Engineer: The target is an MPN domain-containing protein from Pseudomonadota: MNTNVLTEHALSVIYRHACRTYPRECCGFVLADAKVKEGTNIQDELHMADPRRYPRTAANGYTFSVTDTVFLNSSFKTCSPVSVIYHSHPDVGAYFSREDIDKALYAGEPMLPVDYLVVDVAAGNVRGAKLFAWRNGRFECTREFGPSSQDE

The starting design is a 69-residue minibinder: MELPFYLEQVEKEINGKRVLVIARRSKEDPSRVLEVFVELLGDGRVLFYDHGDEGAYEEALEAADRKLR

Here is the predicted structure of the unmutated complex.
């Protein structure tokens, strides 16, 4: 059984990031030691630069910055590589979309050895999250999480 | 952990402007580019991004050239 990096503390950091970024998608990383690194979503910047090539905005897409992309790639040579990539879905539910799948695959296989957490944010409030992992040739929801551990 | 990919970072000059070209390449076949950014050095603005099977390094350079004219 593998170590679970999505601790209560990690989820609280992720959920705050998602709420703070709403109504835009947030994105980031959870490392193998359960530390969260908040990323920067540059999707609005891309859209403004070329809306024909990048029709999605940060409201319905995400792209990591160059700095975050370099961090992600470099992490796999360290003792605490990225284990989970997370992003939020404002007002559309926690599902792993066709766009999400296409970004995660290269030639029909996972590009990176990570799982994906999708956070459901509706009207500025987290409703929960779902973890997607590559199983049997497809991404499947393997875990579900409730809204906020902060309700205590 | 060793990935089957690596990031290549190359500085180029396009139309008198310095850019950073970051390409994710297959270790097995480096001519295969899976992801590419072109970033304007100095202010960090991303001039071009492509992700997926159809990524084209030369298209990224051409797109950056058009944007910097």
């Amino acid at each position: 059984m593998n170590t679970n990096v999505l601790t209560e503390h990690a989820l609280s950091v992720i959920y705050r990031h998602a709420c703070r970024t709403y109504p835009r998608e947030c994105c980031g990383f959870v490392l193998a030691d359960a530390k969260v690194k908040e990323g920067t979503n540059i999707q609005d910047e891309l859209h403004m630069a070329d809306p024909r090539r990048y029709p999605r905005t940060a409201a319905n897409g995400y792209t990591f910055s160059v700095t975050d992309t370099v961090f992600l790639n470099s992490s796999f040579k360290t003792c605490s590589p990225v284990s989970v990539i997370y992003h939020s879905h404002p007002d559309v539910g926690a599902y792993f979309s066709r766009e999400d799948i296409d970004k995660a695959l290269y030639a029909g296989e996972p590009m990176l050895p990570v799982d994906y957490l999708v956070v459901d944010v509706a009207a500025g409030n987290v409703r929960g999250a779902k973890l997607f992992a590559w199983r049997n040739g497809r991404f499947e929801c393997t875990r579900e999480f409730g809204p906020s551990s902060q309700d205590e | 952990m060793e990935l089957p990919f690596y990031l290549e970072q190359v500085e180029k000059e396009i139309n008198g402007k310095r850019v950073l070209v970051i390409a994710r390449r297959s270790k097995e076949d480096p001519s295969r580019v899976l992801e590419v950014f072109v970033e304007l050095l100095g202010d960090g603005r991303v001039l071009f991004y492509d992700h997926g099977d159809e990524g084209a390094y030369e298209e990224a350079l051409e797109a950056a050239d058009r944007k910097l004219r």

What does the site look like?

Analyst: The binder's strands lie across target Val66, Thr69, Val70 and Asn73. Target Leu46, Arg53 and Tyr54 form another part of the site, as do Phe76, Lys103, Tyr106, Met111 and Pro113. All the structures and interface effects here are computed predictions, not measurements.

Engineer: What does H51R do?

Analyst: It is predicted to be helpful, giving a new working design. On the binder's fourth strand, arginine keeps histidine's contact with target Lys103 and adds a salt bridge to Glu99. Its reach and positive charge probably outweigh the lost bridge between binder Asp50 and target Arg53.

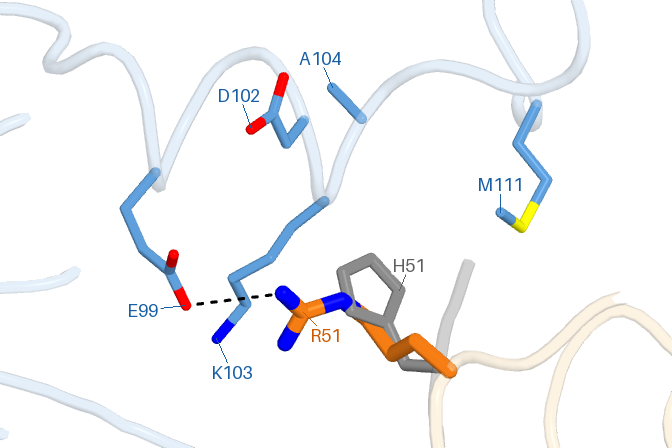
H51R near target Glu99, Asp102 and Lys103, with the old side chain gray, the new one orange and target residues blue. Here and below, any dashes link polar atoms that lie close in one sampled model; a bond that most other predictions lack is treated as absent in the text.

Engineer: And L7H, on the first strand?

Analyst: That candidate ranks far lower. Leucine touches target Val70 and Asn73, while histidine keeps only Asn73. A polar ring is probably a poor partner for valine's methyl groups.

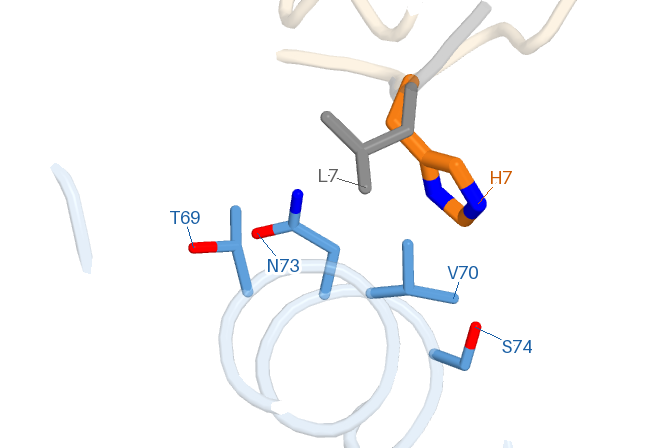
L7H beside target Thr69, Val70 and Asn73.

Engineer: What about L7F?

Analyst: It is also a large predicted loss. Phenylalanine retains both target contacts and adds Thr69, so its own contacts don't explain the result. Binder Leu34 loses target Met111, hinting that the bulky ring disturbs the fit.

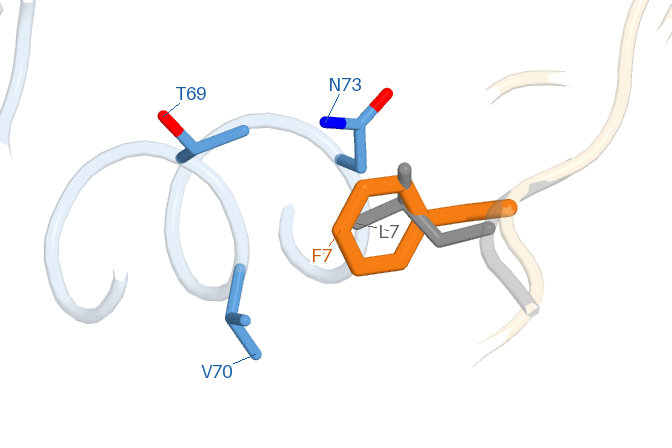
L7F with target Thr69, Val70 and Asn73.

Engineer: How does M1V/F37H fare?

Analyst: It ranks lower. At the binder's N-terminus, valine keeps target Pro113 but loses Phe76. On the third strand, histidine keeps target Val66 but loses Thr69. Either reduction in nonpolar contact could be responsible.

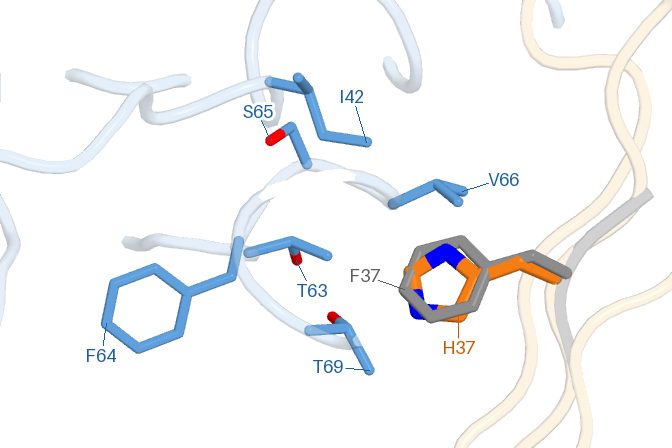
F37H near target Thr63, Val66 and Thr69.

Engineer: What happens with E35D/R51M?

Analyst: The pair is predicted to be strongly deleterious. Methionine still meets target Lys103 but has no charge to pair with Glu99. On the third strand, the shorter aspartate gives up a marginal contact with target Thr69, and binder Arg24 loses its hydrogen bond to target Asn73. Neither change is isolated.

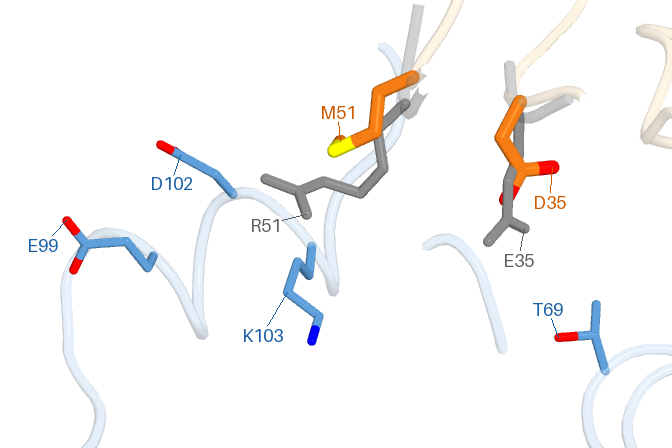
R51M and E35D with target Thr69, Glu99 and Lys103.

Engineer: And L3R/L34V?

Analyst: That is a predicted loss. Arginine in the binder's opening loop gains hydrogen bonds to target Asn73, but leaves Pro113 and sits near the similarly charged Lys77. Valine on the third strand keeps target Tyr106 and loses Met111. Charge repulsion may contribute.

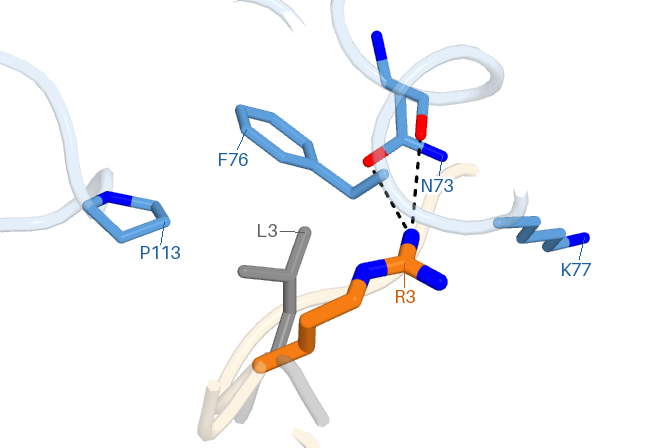
L3R among target Asn73, Phe76, Lys77 and Pro113.

Engineer: What comes of E39Q/D50A?

Analyst: It ranks higher, and both changes join the working design. Glutamine on the third strand touches target Val66 just as glutamate does. On the fourth, aspartate only grazes target Arg53, and alanine has no lasting contact. The contacts offer no explanation, though removing poorly paired charges may lower the cost of shedding water.

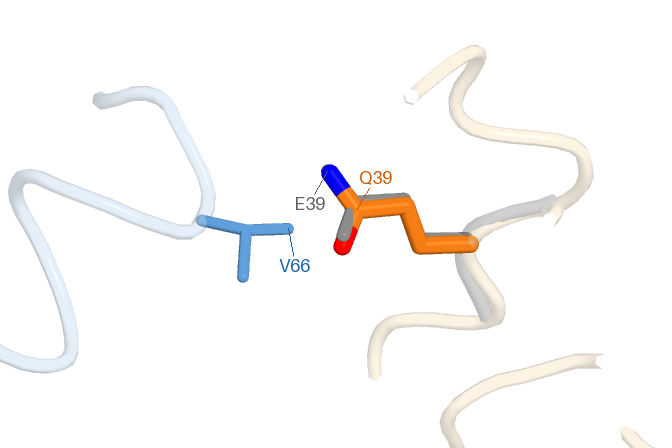
E39Q beside target Val66.

Engineer: How about L7H/Q39M?

Analyst: It is predicted to be very harmful. Histidine hydrogen-bonds to target Asn73 but gives up leucine's contacts with Thr69 and Val70, while methionine stays against Val66. Given its result alone, L7H is the likelier cause.

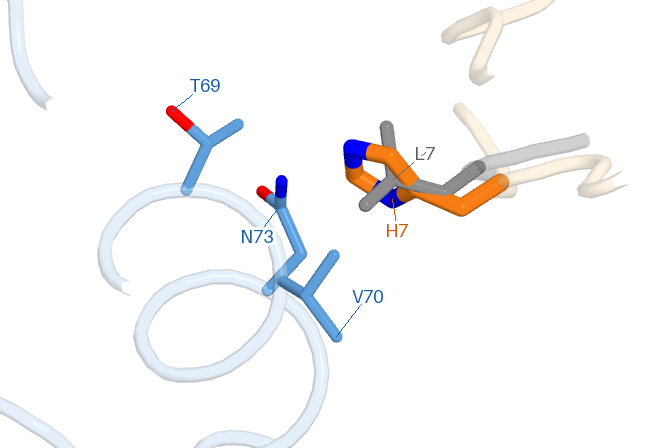
L7H near target Thr69, Val70 and Asn73.

Engineer: And M1V/Q39M?

Analyst: This candidate ranks lower. Valine trades methionine's packing against target Phe76 and Pro113 for a backbone hydrogen bond with Phe76. Binder residue 39 still meets target Val66. The lost packing may matter, but either change could contribute.

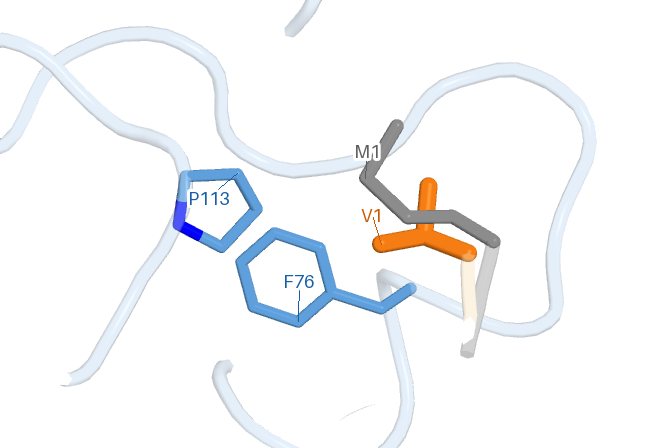
M1V beside target Phe76 and Pro113.

Engineer: What does R32K do?

Analyst: It is predicted to be neutral and isn't adopted. In this binder loop, arginine lies against target Tyr106 and hydrogen-bonds to it, whereas lysine only brushes it. That bond seems dispensable.

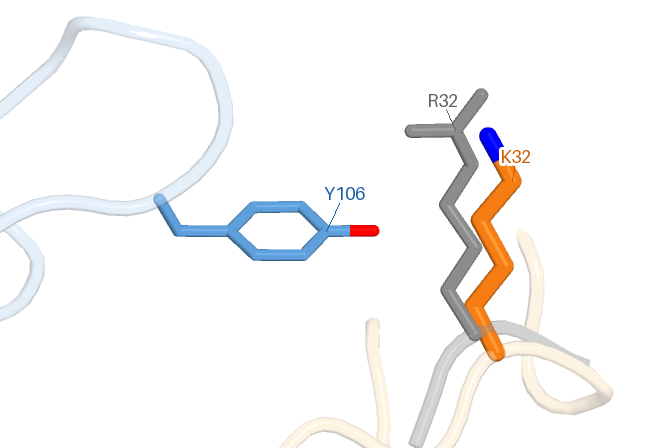
R32K next to target Tyr106.

Engineer: And R32K/L34A?

Analyst: The pair is a predicted gain and is carried forward. Both new residues touch target Tyr106, although arginine's hydrogen bond and leucine's contact with target Met111 disappear. Binder Gln9 now reaches target Val70. Since R32K alone is neutral, alanine probably supplies the benefit in this setting, perhaps by letting the sheet settle differently.

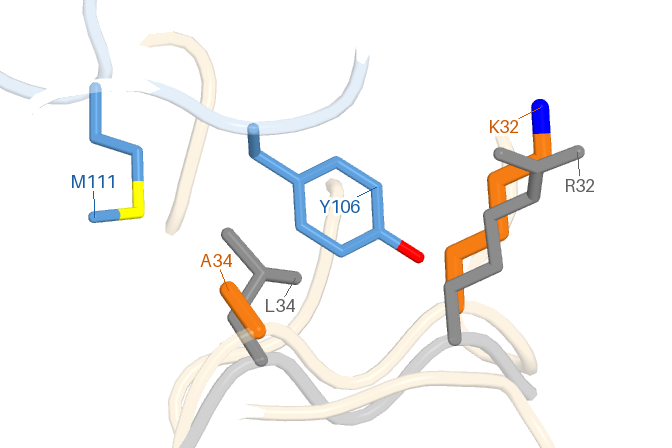
L34A and R32K with target Tyr106 and Met111.

Engineer: What about A34L/Y49F?

Analyst: It ranks far lower. Leucine regains target Met111, and phenylalanine on the fourth strand keeps tyrosine's contacts with target Leu46, Thr63 and Tyr54. Elsewhere, binder Gln9 loses target Val70, and the salt bridge to target Glu99 breaks. Undoing L34A probably costs something, so the missing hydroxyl's share is uncertain.

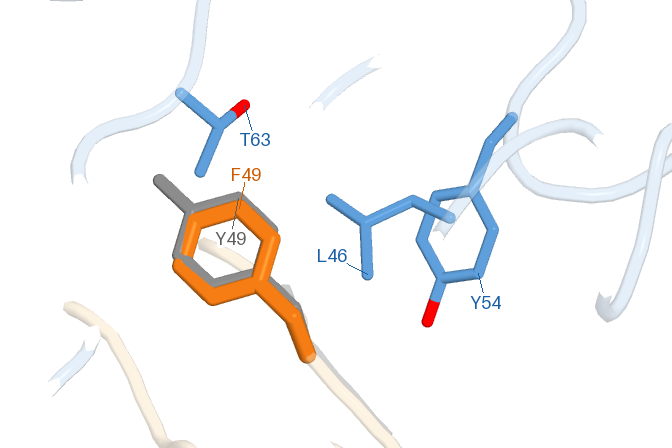
Y49F among target Leu46, Tyr54 and Thr63.

Engineer: How does M1V/I22L do?

Analyst: It is predicted to be harmless, with no gain, so the working design stays. Valine keeps target Phe76 and Pro113 this time. On the second strand, leucine exchanges isoleucine's contact with target Val66 for Thr69 and Val70.

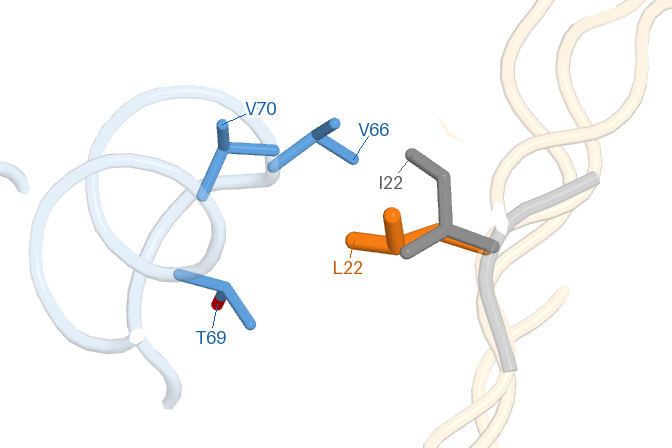
I22L near target Val66, Thr69 and Val70.

Engineer: And R24L, on that same strand?

Analyst: That is a large predicted loss. Arginine hydrogen-bonds to target Asn73, which leucine's side chain cannot do. The bond may anchor the sheet, but this candidate can't be placed reliably on the target, so its contacts are unknown.

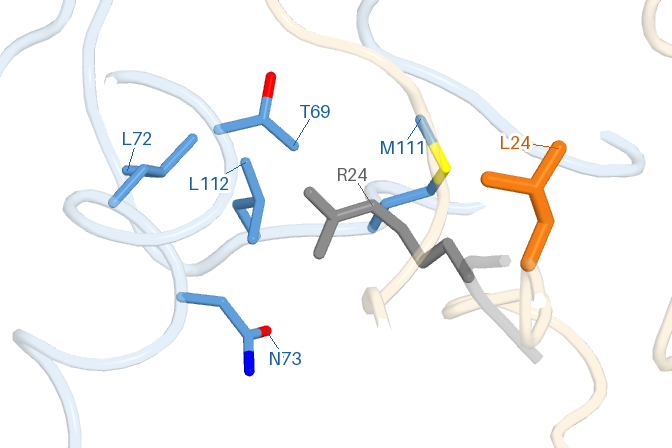
R24L laid onto the earlier design's pose, near target Thr69, Asn73 and Met111.

Engineer: What about E11I/R24L?

Analyst: It too ranks far lower. Binder Glu11, on the first strand, has no persistent target contact to lose, and the placement is again uncertain. Isoleucine evidently doesn't compensate for removing the arginine.

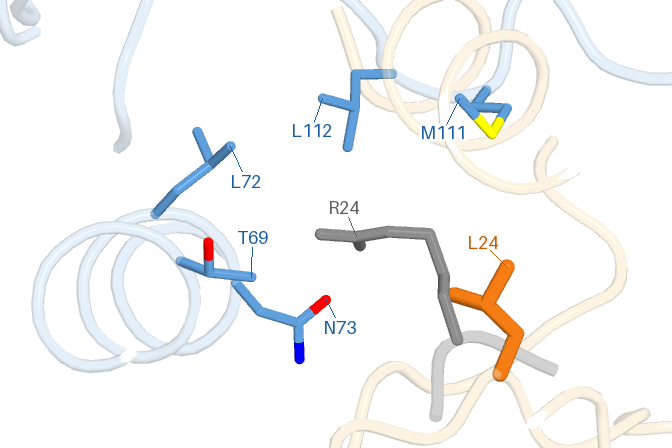
R24L in the paired candidate, overlaid on the earlier design's pose beside target Leu72, Asn73 and Leu112.

Engineer: What follows from F37L/R51H?

Analyst: The pair is predicted to be harmful. Leucine retains target Val66 but loses the ring's contacts with Thr63 and Thr69. Histidine gains target Met111 and hydrogen bonds to the backbone of Asp102, Lys103 and Leu105, yet lacks the Glu99 salt bridge. The new bonds apparently don't cover the combined losses.

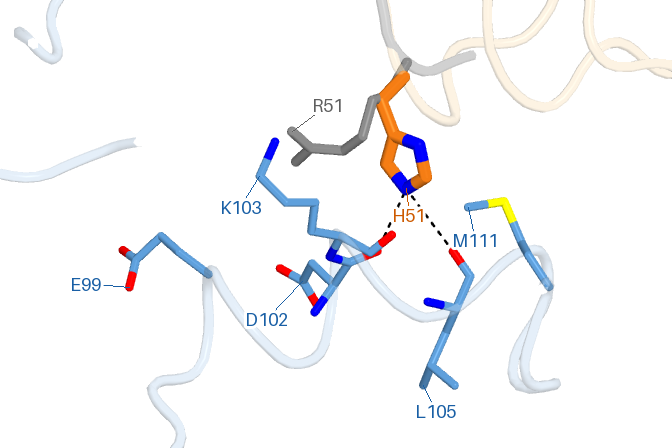
R51H among target Glu99, Asp102, Lys103, Leu105 and Met111.

Engineer: And L7I/F48Y?

Analyst: It ranks lower. Isoleucine keeps target Asn73 but loses Thr69 and Val70. Tyrosine on the fourth strand adds a hydrogen bond to target Arg53, while binder Glu59 loses its salt bridge there. A need for leucine's shape would fit all the position 7 candidates, though F48Y may share the blame.

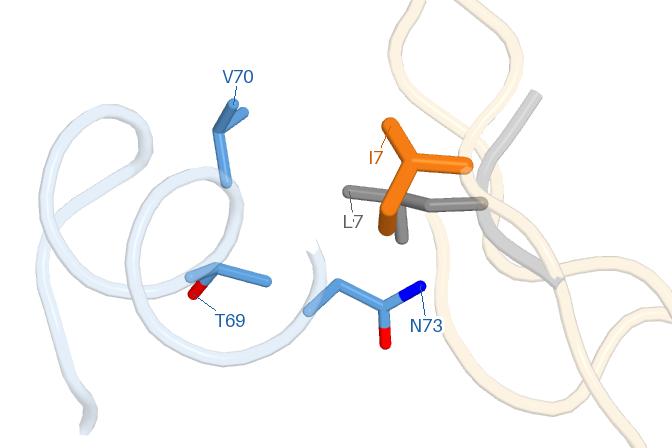
L7I beside target Thr69, Val70 and Asn73.

Engineer: How about I22L/A60G?

Analyst: It is predicted to be beneficial and becomes the working design. Leucine again shifts from target Val66 to Thr69 and Val70, while binder Phe37 gains target Ser65 and binder Val46 regains target Leu46. Position 60, in the binder's helix, has no stable target contact before or after. Since I22L is neutral alongside M1V, the credit can't be assigned.

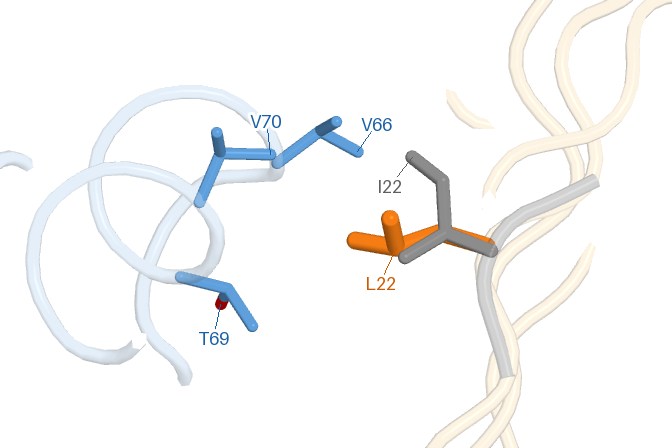
I22L with target Val66, Thr69 and Val70.

Engineer: What does G52K do?

Analyst: It ranks about level and isn't kept. The loop glycine only skims target Tyr106. Lysine rests against that ring, forms a salt bridge with target Asp102 and hydrogen-bonds to the backbone of Asp102 and Leu105. Ordering a flexible side chain may offset those additions.

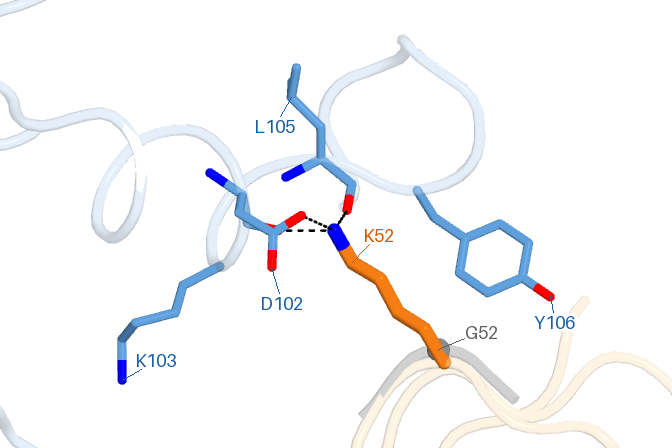
G52K near target Asp102, Leu105 and Tyr106.

Engineer: Which design is best overall?

Analyst: The one carrying I22L/R32K/L34A/E39Q/D50A/H51R/A60G, which ranks far higher than the start and has a confidently predicted interface: MELPFYLEQVEKEINGKRVLVLARRSKEDPSKVAEVFVQLLGDGRVLFYARGDEGAYEEGLEAADRKLR

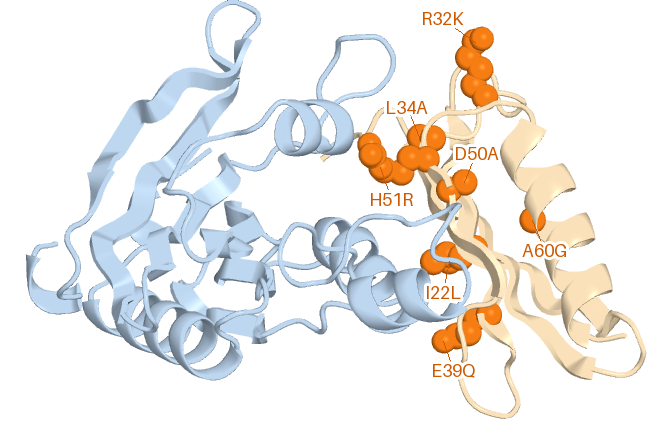
The whole final complex, with the target pale blue, the binder pale orange and side chains that differ from the start as orange spheres.

Engineer: So what does this target want from a binder?

Analyst: The predictions favor well-fitted nonpolar side chains over target Val66, Thr69 and Val70, supplied by binder Leu7, Leu22 and Phe37. They also favor two binder arginines: Arg24, hydrogen-bonding to target Asn73, and Arg51, pairing with target Glu99.

Around these, binder Met1 and Leu3 cover the target's Phe76 and Pro113 patch, and binder Phe5, Lys32 and the small Ala34 meet target Tyr106. Binder Tyr49 lies against target Leu46, Tyr54 and Thr63, while binder Phe48 and Glu59 engage target Arg53. Uncharged residues at binder positions 39 and 50 are favored as a pair.

The predictions argue most clearly against histidine or phenylalanine at binder position 7 and leucine at 24. Paired changes also caution against replacing Phe37, Tyr49 or Arg51. Extra contacts alone don't ensure a predicted gain.